Q: The target is an AMP-binding enzyme C-terminal domain-containing protein from Protostomia.

Target sequence: MKVIDRKKHIFKLQQGEYIAPEKIENVYEHSKYVMQIFVYGESLKTCLIAIVVPEQKMLEKAAADHLGMQNPSLKELCSNEALKKLILEDLIDIGKKGGLQSFEQVKDIYVSQEQFTIENDMLTPTLKGKRPNIKKHFAAQIDAMYSKLK

Starting minibinder: GEDEDLVRITRNPRLLRKLVRNLEKYDYEGRFDEDDDSPEGRFVRRVAKHYARRMPRDELRLLARRARKNYEFMMYRLANQ

A: Every structure and binding outcome here is a prediction drawn from a modelled interface, not a measurement.

Q: Binder K69, in helix 4, hydrogen-bonds to the backbone of target E29 and V34 and rests against M35. Is K69R better, worse or the same as the starting design, our parent?

A: Far worse, by prediction. No reliable bound arrangement emerges. Lysine's compact charged tip probably fits among those backbone oxygens in a way that arginine's broad, flat group cannot.

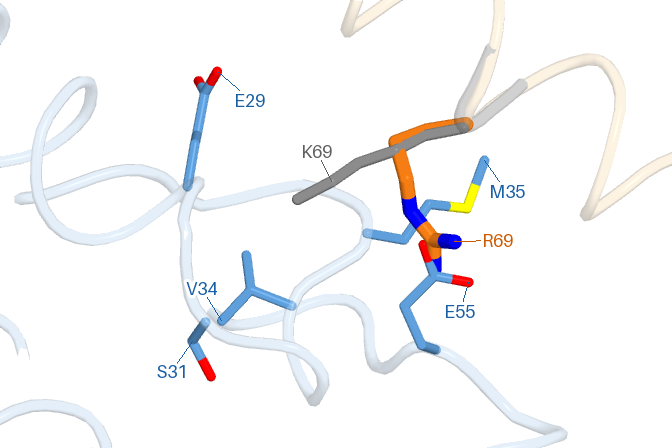
K69R laid onto the parent's pose, with the old side chain gray, the new one orange, and target residues including E29, V34 and M35 blue. Throughout, dashed lines are the polar contacts of just the one model drawn; the text follows the consensus of the predictions, so the two can differ.

Q: Binder L63, in helix 4, lies against target T126 and L127. Does L63E damage binding?

A: It does; predicted binding suffers badly, and the binder's placement becomes uncertain. Burying a charge against this largely nonpolar patch is likely costly.

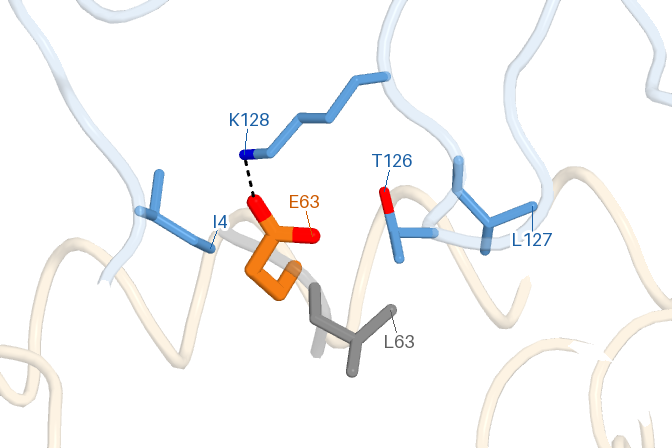
L63E beside target T126, L127 and K128.

Q: Binder N70, in helix 4, hydrogen-bonds to target Q115. Is N70D worse at binding than the parent?

A: Yes, it is predicted to be much worse, with no dependable pose. Aspartate keeps the shape but loses a hydrogen-bond donor and adds a charge, which may be unwelcome near target M35 and L127.

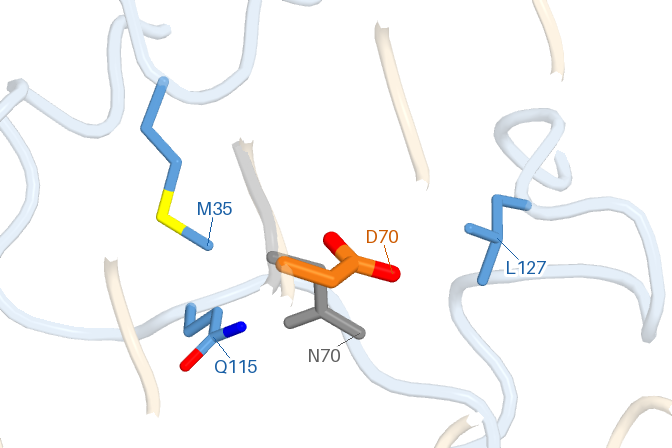
N70D laid onto the parent's pose, with target M35, Q115 and L127.

Q: In helix 1, binder D3 touches target P125. Would swapping the parent for D3Q improve our hit?

A: No, it is a predicted setback. Glutamine still touches P125, and binder R65 gains a salt bridge to target E29, so the contacts don't explain the loss.

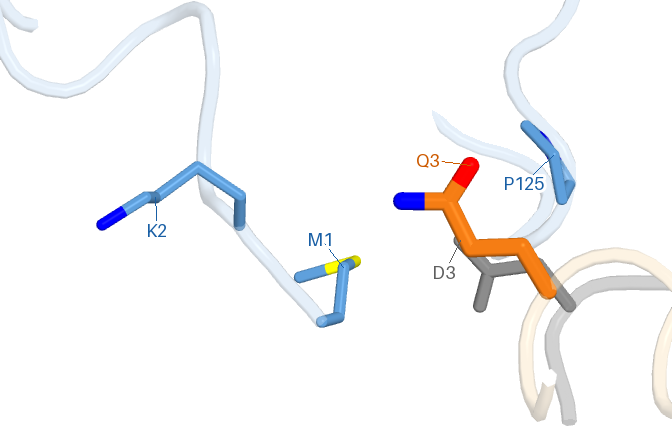
D3Q with target M1, K2 and P125.

Q: Binder R65, in helix 4, leans on target H30 and hydrogen-bonds to it. Would you expect R65A to help engagement?

A: No, I would expect it to hinder engagement severely. Alanine makes no lasting target contact, presumably because it is too short to reach H30.

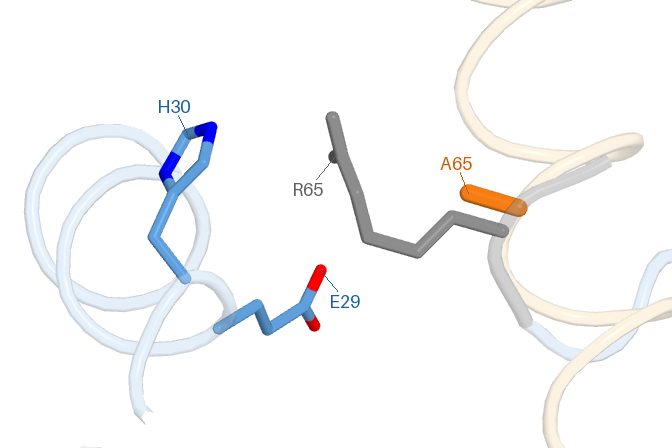
R65A with target E29 and H30.

Q: Binder L62, in helix 4, sits against target N26. What's the verdict on L62E?

A: Unfavourable, with far weaker predicted binding. Glutamate keeps the N26 contact and adds a hydrogen bond, and binder T10 now meets target L127. However, binder R65 loses its hold on target H30. That loss, perhaps with repulsion from nearby target E29, may outweigh the gains.

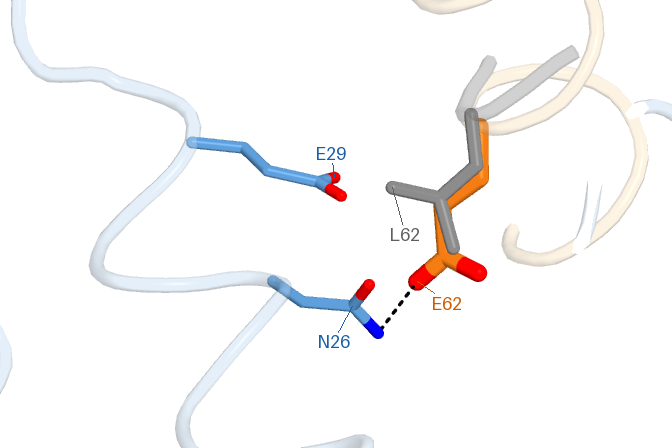
L62E beside target N26 and E29.

Q: Binder R66, in helix 4, hydrogen-bonds to target N26, forms a salt bridge with E29 and touches L127. How does R66W compare with the parent?

A: It is predicted to be far worse, and cannot be placed reliably on the target. A rigid, neutral ring probably cannot replace a flexible chain that offers charge, hydrogen bonding and packing together.

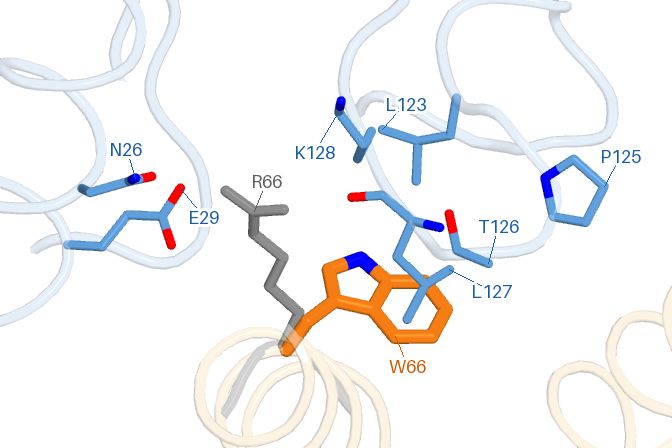
R66W laid onto the parent's pose, with target residues including N26, E29 and L127.

Q: Binder F73, in helix 4, presses against target M35 and Q115. Does F73Y damage binding?

A: It doesn't; predicted binding is stable, and the parent stays. Tyrosine touches the same residues, so its added hydroxyl seems to contribute little.

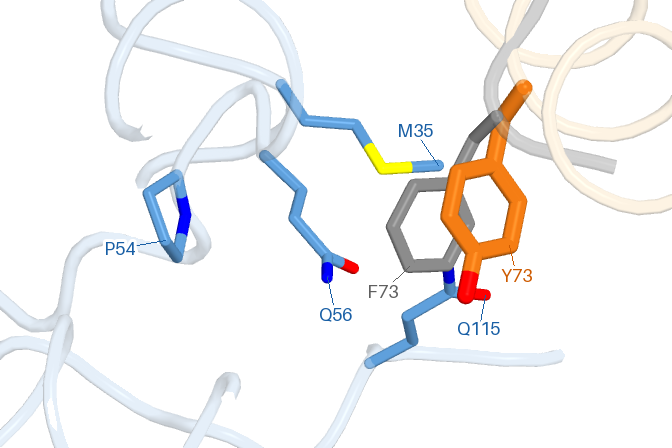
F73Y among target M35, P54, Q56 and Q115.

Q: Binder R11, in helix 1, forms a salt bridge with target E119. Is R11M worse than the parent?

A: No, they're comparable in the prediction, and R11 is kept. Methionine rests against E119 without pairing charges, while binder R65 loses its hydrogen bond to target H30. The salt bridge appears dispensable.

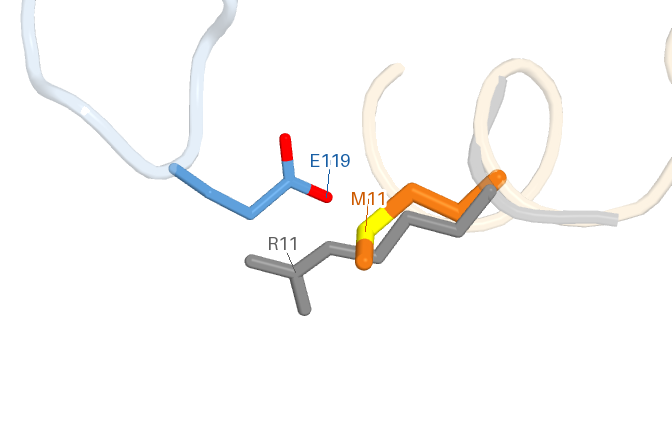
R11M beside target E119.

Q: Returning to binder F73 and its contacts with target M35 and Q115, would F73S improve our hit?

A: Yes, it is a predicted improvement, and this design becomes the parent. Serine keeps the M35 contact and hydrogen-bonds to Q115. Since tyrosine brings no gain, the benefit may come from holding a hydroxyl close to the helix, or from shedding the bulky ring.

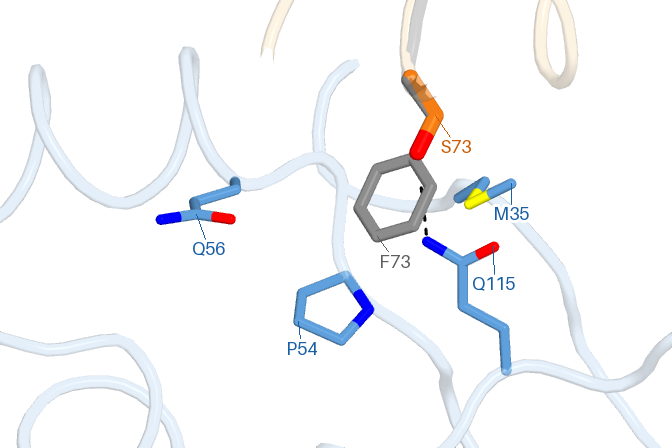
F73S among target M35, P54, Q56 and Q115.

Q: Binder L63 still lies against target T126 and L127. Would you expect L63F to help?

A: Yes, it is expected to help, and the parent becomes F73S+L63F. Phenylalanine meets the same residues and may cover them more fully. Together with the glutamate result, this suggests that the patch prefers a hydrophobic partner.

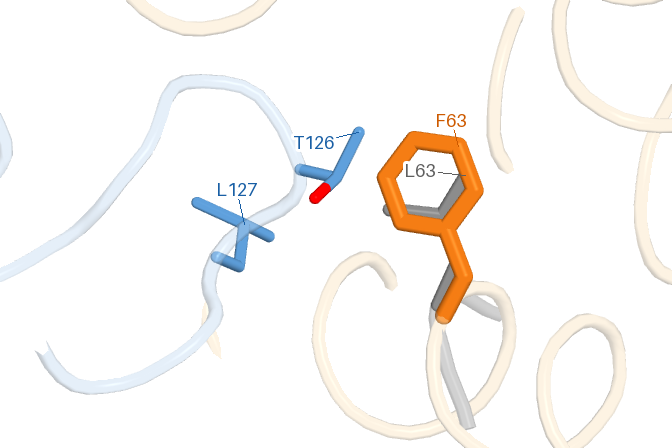
L63F beside target T126 and L127.

Q: Binder E72, in helix 4, sits near the like-charged target E55 in the starting design, but has no persistent contact in the parent. What's the verdict on E72R?

A: Neutral. Predicted binding is essentially unchanged, so E72 stays. Arginine finds no stable partner either, which probably explains why reversing the charge matters so little.

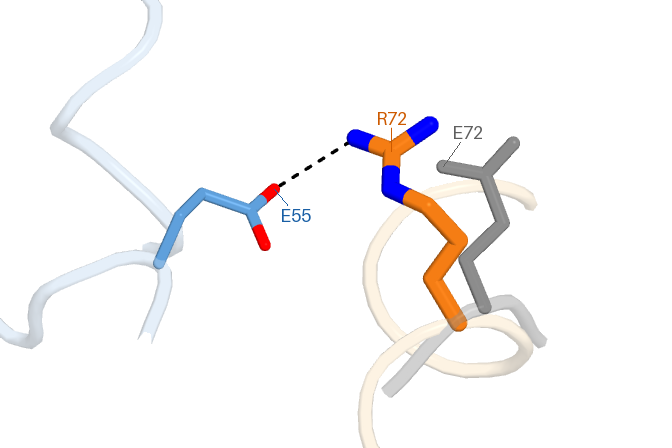
E72R with target E55.

Q: Binder L6, in helix 1, nestles against target P125 and T126. Is L6P better, worse or the same?

A: Much worse, as modelled. Proline touches P125 but loses T126, and binder D3 and V7 both come away from P125, although binder T10 gains contact with target I118. Proline lacks the backbone NH that a helix uses for hydrogen bonding, so it likely distorts this stretch.

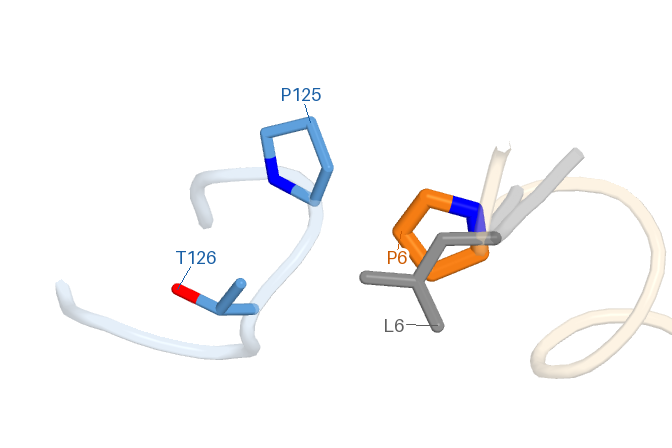
L6P beside target P125 and T126.

Q: In the current parent, binder N70 only grazes target L127. Does N70L damage binding?

A: It doesn't; predicted binding improves, making F73S+L63F+N70L the parent. Leucine settles against L127. With the earlier hydrogen bond to target Q115 already absent, a nonpolar side chain probably gains packing at little cost. A nonpolar setting would also account for aspartate's poor showing.

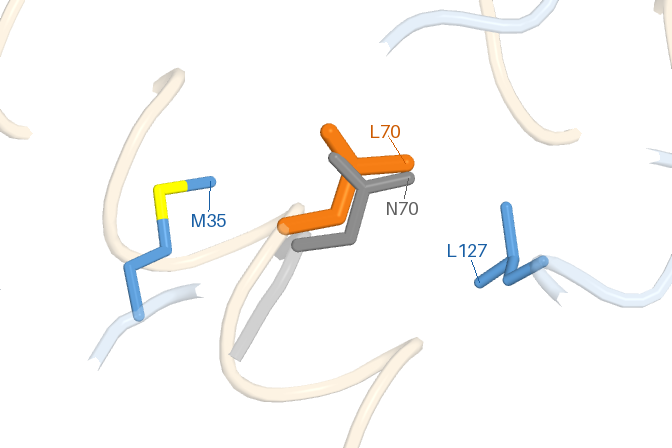
N70L with target M35 and L127.

Q: Binder R77, in helix 4, just brushes target Q115. Is R77K worse than the parent?

A: No, their predicted binding is comparable, and R77 stays. Lysine hydrogen-bonds to Q115, while binder R65 loses its packing against target H30. The two changes may offset each other.

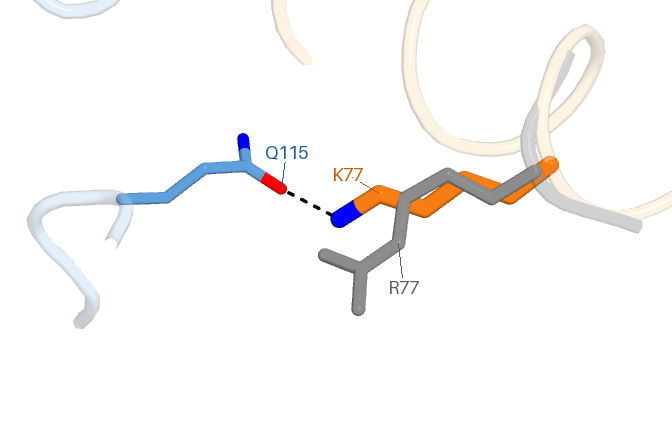
R77K beside target Q115.

Q: Binder D58, in helix 4, has no consistent contact with the target. Would swapping the parent for D58E improve our hit?

A: No, it is predicted to be a lateral change, and is not carried forward. Glutamate keeps the charge, and its extra length apparently brings no partner within steady reach.

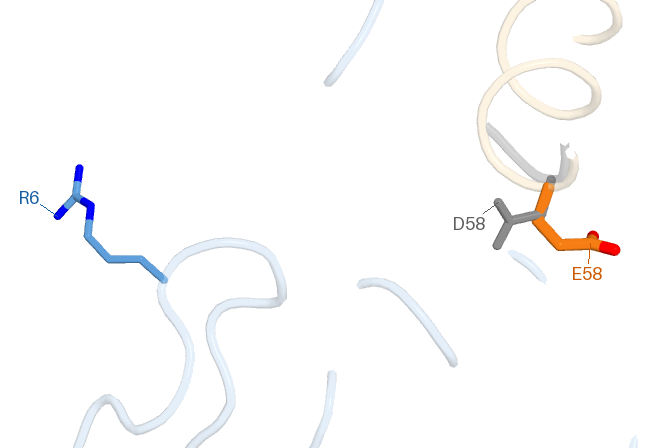
D58E with target R6.

Q: Which design is best overall?

A: F73S+L63F+N70L, which has a confidently modelled interface and is predicted to bind far better than the start.

Final sequence: GEDEDLVRITRNPRLLRKLVRNLEKYDYEGRFDEDDDSPEGRFVRRVAKHYARRMPRDELRLFARRARKLYESMMYRLANQ

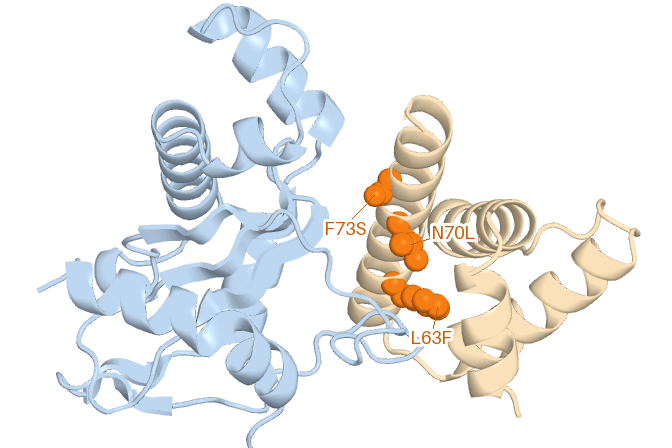
The whole final complex, with the target pale blue, the binder pale orange, and the side chains changed by F73S+L63F+N70L as orange spheres.

Q: What does this target want from a binder?

A: The predictions favour a helix 4 that combines precise polar contacts with hydrophobic packing. On the polar side, they favour binder K69 for the backbone of target E29 and V34, binder R66 for target N26 and E29, and binder R65 for target H30. Small, polar S73 on the binder suits target Q115.

For packing, they favour binder F63 and L70 over the target's T126 and L127 loop, and binder L62 beside target N26. In helix 1, they favour keeping binder D3 and L6 against target P125. Binder positions 11, 58, 72 and 77 tolerate the edits tried, without gain.

They argue against acidic side chains at binder positions 62, 63 and 70, proline at 6, alanine at 65 and tryptophan at 66. Even keeping the charge is no guarantee, as arginine at 69 shows.